Side-chain preferences of a minibinder against a GIY-YIG domain

The target is a GIY-YIG domain-containing protein, or possibly a single domain of it. The site considered here spans a β-strand and the neighbouring helices and loops, and mixes aromatic, aliphatic and charged side chains.

Target sequence: MKPGFIYIVTNKNNTALYIGVTSKLPTRILEHKKKKFKNSFTAKYNLDKLVYWESIQDIGDAIGREKQLKGGSRQKKLDLINSINPDWNDLYESILSVMDL

The starting design is a minibinder of 64 residues: QDRSYPVADLVRLVREFYGEEIAERFREIMRRADAEGARGEDATGDLEDDRAYDAAMAIVERLA

Computed backbone of the complex, before any changes:
Amino acid sequence: MKPGFIYIVTNKNNTALYIGVTSKLPTRILEHKKKKFKNSFTAKYNLDKLVYWESIQDIGDAIGREKQLKGGSRQKKLDLINSINPDWNDLYESILSVMDL
Amino acid sequence: QDRSYPVADLVRLVREFYGEEIAERFREIMRRADAEGARGEDATGDLEDDRAYDAAMAIVERLA
């Protein structure tokens, strides 16, 4: 059973959201910040601020959760972010601490 | 080296070194995010396994 993470990244002005799923959250966020894929959506719009994440025991369930969030309203995603991160701080350093990285 | 690489070039190199299936998965992940963003929707990227992303990053590292 492989754990999974669902996450949301945004730009500096908090105007665009990217919802992702990964088994390697700190690595994936660093990849978003490095912007090595020229003209990808996240690089083009600077979506590299981690504003939400949740851990799920099984990556298959995390994929289902991601689809559920994608299918929901933007307001539901904003409510989730505001519930744990009302200041919309970049959570990247906190996941490094929690995951002992 | 902070150089970034066009997605199309990375797809071609991923195909060469990791095969057609992984390259098409990477291309589709990137294409879907662009299509969703163009429609004003919240984008999603990683519905597939991490292998396509890892292959593309491995190519980036070889080029660095």

All structures and binding outcomes are computed predictions, with no affinity measurements behind them. Each variant makes one edit to the binder and is compared with the baseline, the best design up to that point. The first baseline is the starting design, which cannot be placed on the target with confidence.

For Gly37→Leu, the predicted call is far better binding. The binder now adopts a defined pose, with the new leucine in its second helix resting against target Phe41, Tyr45 and Leu47. It probably supplies hydrophobic packing that glycine cannot, and may also steady the helix. This variant becomes the baseline.

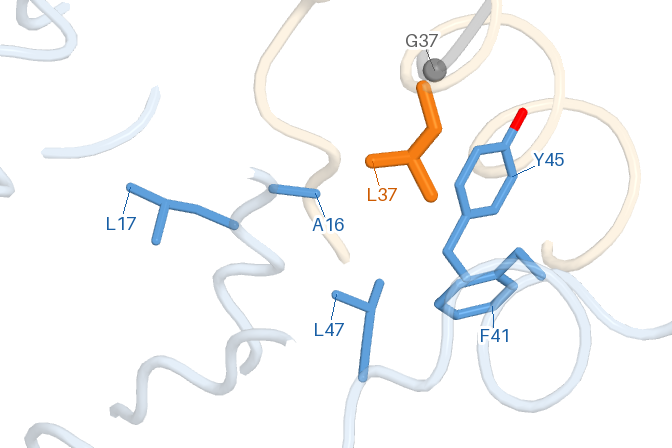
Gly37→Leu, with the old residue in gray, the new in orange, and target residues including Phe41, Tyr45 and Leu47 in blue. Here and below, any dashes link polar atoms that lie close in one sampled model; some don't hold up in repeat predictions, and the text doesn't count them.

With Leu10→Phe, the binder is predicted to bind far less tightly. Either side chain in the first helix contacts target Phe37, but binder Asp50 loses a hydrogen bond to the backbone of target Ser23. The larger ring may shift how the binder sits. Leucine is retained.

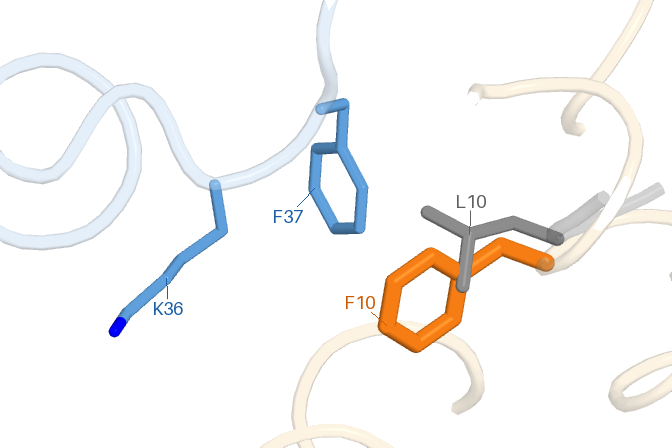
Leu10→Phe beside target Lys36 and Phe37.

The computed outcome of Met30→Ser is essentially no change in binding. Methionine in the second helix lies against target Phe37, Ser40 and Phe41; serine keeps the Ser40 contact and hydrogen-bonds to the Phe41 backbone. Target Tyr45 also trades a hydrogen bond with the backbone of binder Ala38 for bonding and packing with binder Asp34. Gains and losses may cancel, and the baseline keeps methionine.

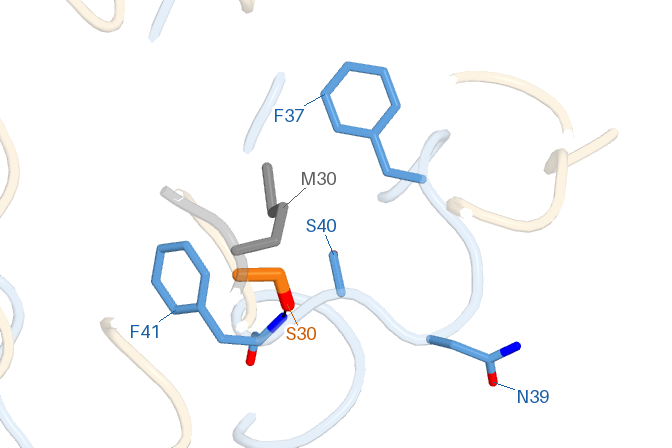
Met30→Ser beside target Phe37, Ser40 and Phe41.

For the Asp46→Met variant, we expect binding to be far weaker than the baseline's. This loop aspartate only grazes target Val21, Glu66 and Lys70, yet no reliable pose remains once it is replaced. Such light contacts do not explain the loss. The edit is dropped.

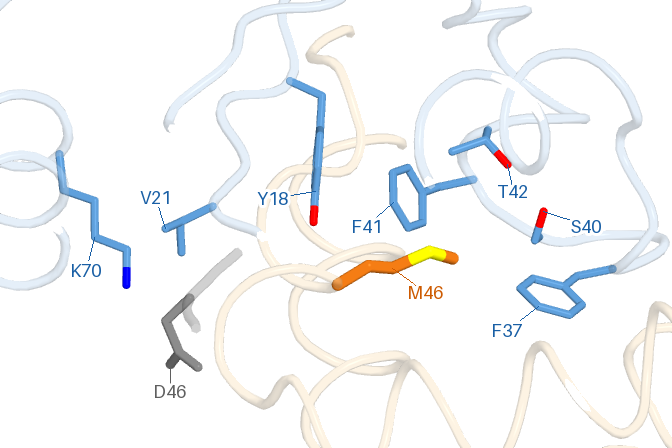
Asp46→Met laid onto the baseline pose, with target residues including Val21 and Lys70.

Were the binder to take on Asp54→Ala, the predicted result would be a large loss of binding. From the third helix, the aspartate forms salt bridges with target Lys24 and Arg28. Alanine can form neither, which plausibly explains why the binder's placement becomes uncertain. Aspartate stays.

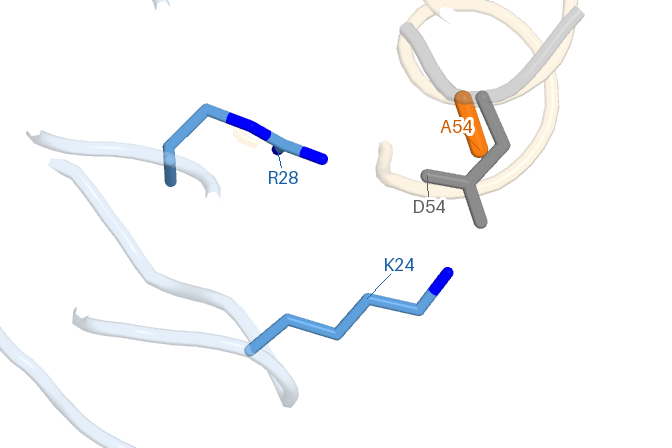
Asp54→Ala laid onto the baseline pose, with target Lys24 and Arg28.

For Met57→Lys, the computed call is worse binding. Methionine in the third helix contacts target Glu31, Lys36 and Phe37, whereas lysine keeps only Glu31. A positive charge probably suits the target's lysine and aromatic ring less well than a neutral thioether does. The baseline stands.

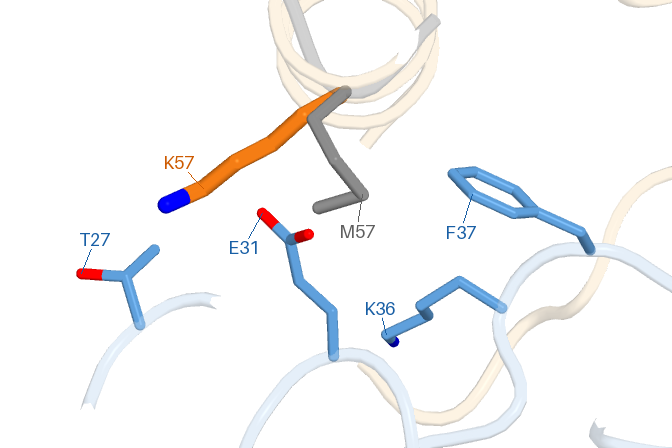
Met57→Lys beside target Glu31, Lys36 and Phe37.

With Asp42→Trp, the modelled binder holds the target far less tightly. The loop aspartate sits against target Leu17 and forms salt bridges with target Arg74 and Lys77. Tryptophan removes the charge and adds considerable bulk, and either could explain the lack of a dependable pose. The edit is not kept.

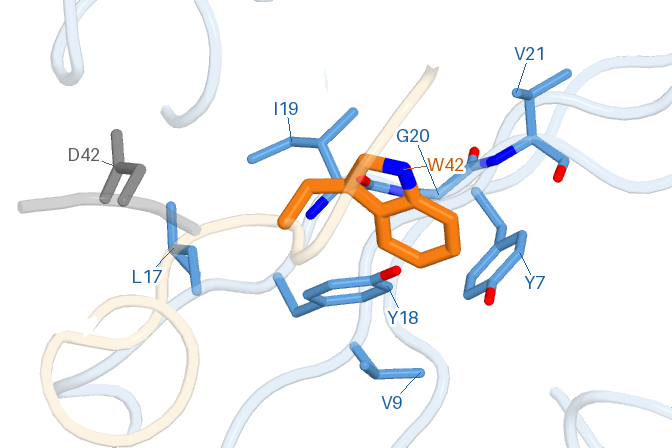
Asp42→Trp laid onto the baseline pose, with target residues including Leu17, Tyr18 and Ile19.

The predicted outcome of Leu37→Arg is a large loss of engagement. Leucine's packing against target Phe41, Tyr45 and Leu47 gives way to an ill-defined complex. Since both glycine and arginine fare poorly, this helical position seems to need a hydrophobic side chain, and length alone is no substitute. Leucine remains.

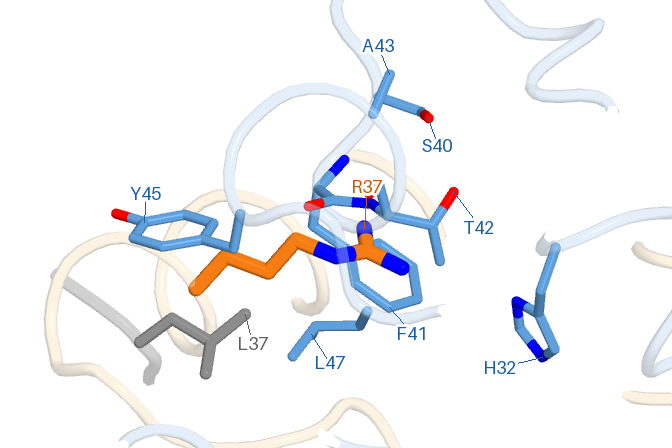
Leu37→Arg laid onto the baseline pose, with target residues including Phe41, Tyr45 and Leu47.

For the Asp46→Tyr variant, we expect much weaker binding than the baseline's. Like methionine, tyrosine leaves the pose unresolved, although aspartate makes only glancing contacts. Both replacements are larger and uncharged, so the loop may depend on a short acidic residue for its shape or its electrostatics. Aspartate is again retained.

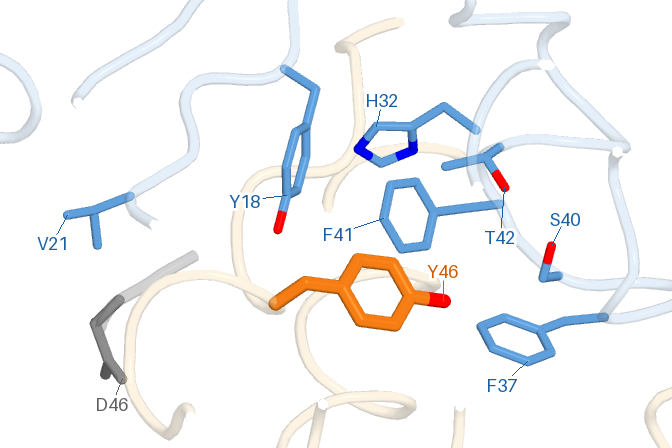
Asp46→Tyr laid onto the baseline pose, with target residues including Tyr18 and Val21.

Were the binder to take on Asp42→Thr, predicted binding would fall sharply. Threonine is close to aspartate in size, yet it too yields no trustworthy pose. Bulk alone therefore cannot account for both results at this position, and the missing salt bridges to target Arg74 and Lys77 are the likelier cause. The baseline is unchanged.

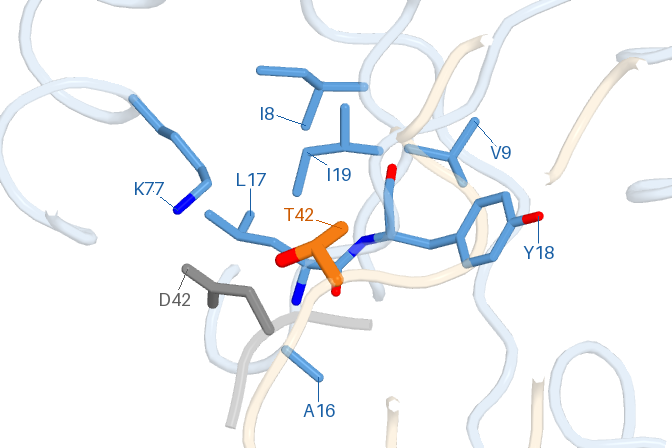
Asp42→Thr laid onto the baseline pose, with target residues including Leu17, Ile19 and Lys77.

For Gly45→Leu, the predicted call is far worse binding. Glycine lies in the binder's strand, hydrogen-bonded backbone to backbone with target Ile19. The leucine variant cannot be placed reliably, perhaps because the close strand pairing leaves no room for its side chain. Glycine stays.

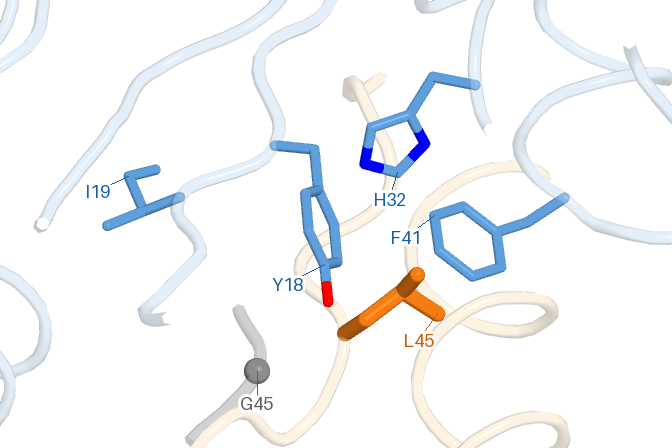
Gly45→Leu laid onto the baseline pose, with target Tyr18, Ile19, His32 and Phe41.

With Tyr53→Trp, the binder is predicted to bind more tightly. Tyrosine in the third helix contacts target Arg28 and Phe37. Tryptophan keeps both, reaches target His32, Phe41 and Thr42, and hydrogen-bonds to target Glu31. The broader indole appears to fill the space better, outweighing a lost backbone hydrogen bond between binder Val7 and target Lys38. The edit is carried forward.

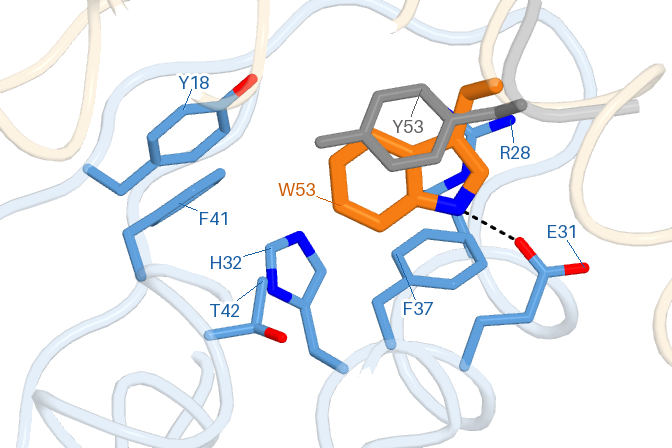
Tyr53→Trp among target Arg28, Glu31, His32, Phe37, Phe41 and Thr42.

The computed outcome of Leu47→Pro is a large loss of binding. This leucine in the binder's third helix merely brushes target Val21, so lost packing hardly explains why the pose becomes uncertain. Proline's rigid ring may instead distort the backbone just beyond the paired strand. The edit is dropped.

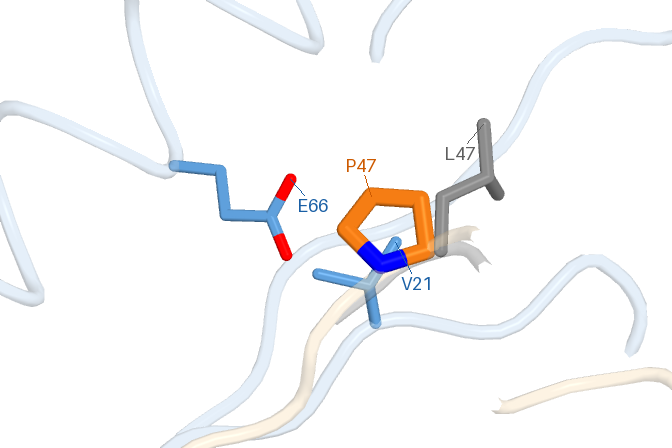
Leu47→Pro laid onto the baseline pose, with target Val21 and Glu66.

For the Phe26→Pro variant, we expect binding far below the baseline's. Phenylalanine in the second helix meets target Phe37, while proline gives no convincing complex. The edit removes an aromatic contact and probably disrupts the helix, two effects that cannot be separated here. Phenylalanine is retained.

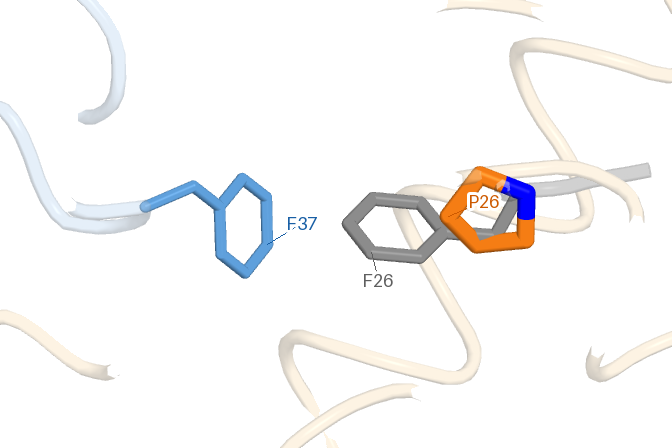
Phe26→Pro with target Phe37.

Were the binder to take on Ile29→Phe, the predicted result would be a large improvement in binding. Isoleucine in the second helix scarcely reaches target Phe41, whereas phenylalanine packs against both it and target Tyr18. Elsewhere, binder Asp50 gains packing with target Val21, binder Trp53 exchanges packing with target Phe41 for Glu31, and binder Ala43 no longer rests on target Tyr18. The new ring plausibly completes an aromatic cluster, and this variant becomes the baseline.

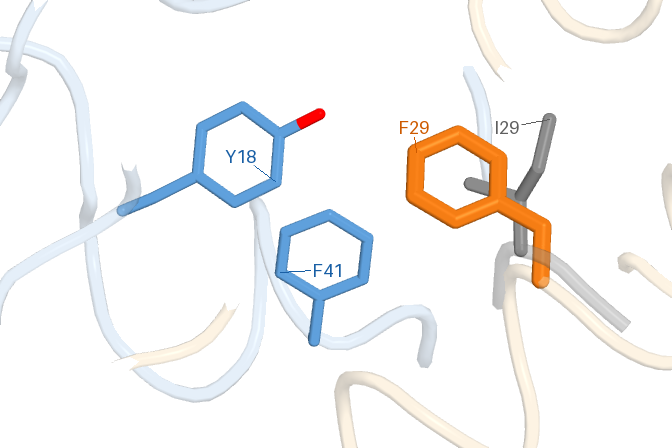
Ile29→Phe beside target Tyr18 and Phe41.

For Ala56→Met, the computed call is worse binding. Both residues contact target Phe37 from the third helix, but binder Met30 loses its contact with that ring, which suggests crowding. Other shifts look favourable: binder Val7 and Leu47 gain packing with target Phe37 and Val21, respectively, and binder Asp54 no longer lies close to the like-charged target Glu31. The contacts thus explain the result only partly. Alanine stays.

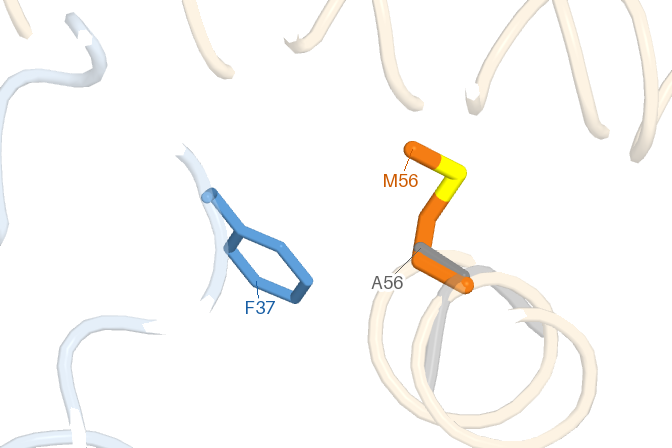
Ala56→Met beside target Phe37.

With Asp34→Thr, the binder is predicted to bind about as tightly as before. A salt bridge from the second helix to target Lys44 gives way to faint contacts with target Ser40, Phe41 and Tyr45. This charge pair apparently contributes little net benefit. The baseline keeps aspartate.

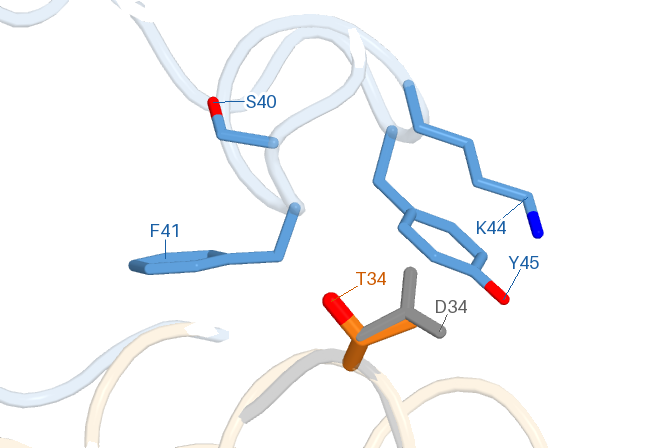
Asp34→Thr beside target Ser40, Phe41, Lys44 and Tyr45.

The predicted outcome of Asp2→Glu is no appreciable change in engagement. In the binder's N-terminal loop, aspartate forms a salt bridge with target Lys36 and glutamate forms one with target Lys34. One charge pair seems to stand in for the other, and the edit is not carried forward.

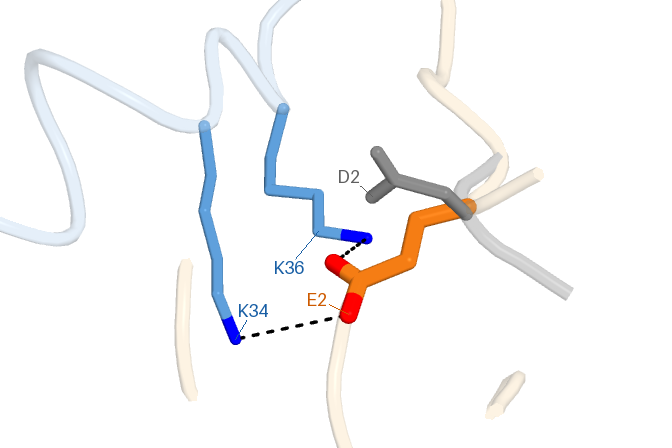
Asp2→Glu beside target Lys34 and Lys36.

The best design overall carries Gly37→Leu + Tyr53→Trp + Ile29→Phe. It has a confidently modelled interface and is predicted to bind far better than the starting design.

Final sequence: QDRSYPVADLVRLVREFYGEEIAERFREFMRRADAELARGEDATGDLEDDRAWDAAMAIVERLA

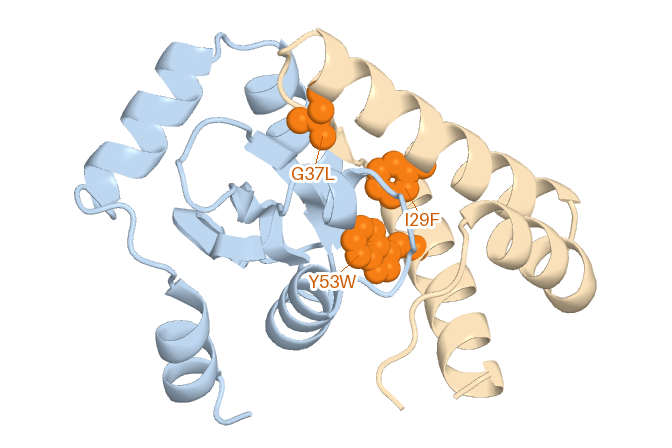
The final complex, with the target in pale blue, the binder in pale orange, and side chains that differ from the start as orange spheres.

Against this target, the predictions favour a closely fitted hydrophobic centre. On the binder, that means leucine at position 37 against target Phe41, Tyr45 and Leu47, phenylalanine at 29 against target Tyr18 and Phe41, and tryptophan at 53 among target Arg28, Glu31, His32 and Phe37. Binder Leu10, Phe26, Ala56 and Met57 surround target Phe37, where added bulk at 10 or 56 and lysine at 57 are disfavoured.

Around this centre, the predictions favour backbone pairing with target Leu17 and Ile19, with glycine at binder position 45 and aspartate at 46. They also favour acidic side chains at binder position 42, facing target Arg74 and Lys77, and at 54, facing target Lys24 and Arg28. Binder positions 2, 30 and 34 tolerate the replacements tried. The changes predicted to cost most are removing the acid at 42, 46 or 54, placing leucine at 45 or phenylalanine at 10, using glycine or arginine at 37, and introducing proline at 26 or 47.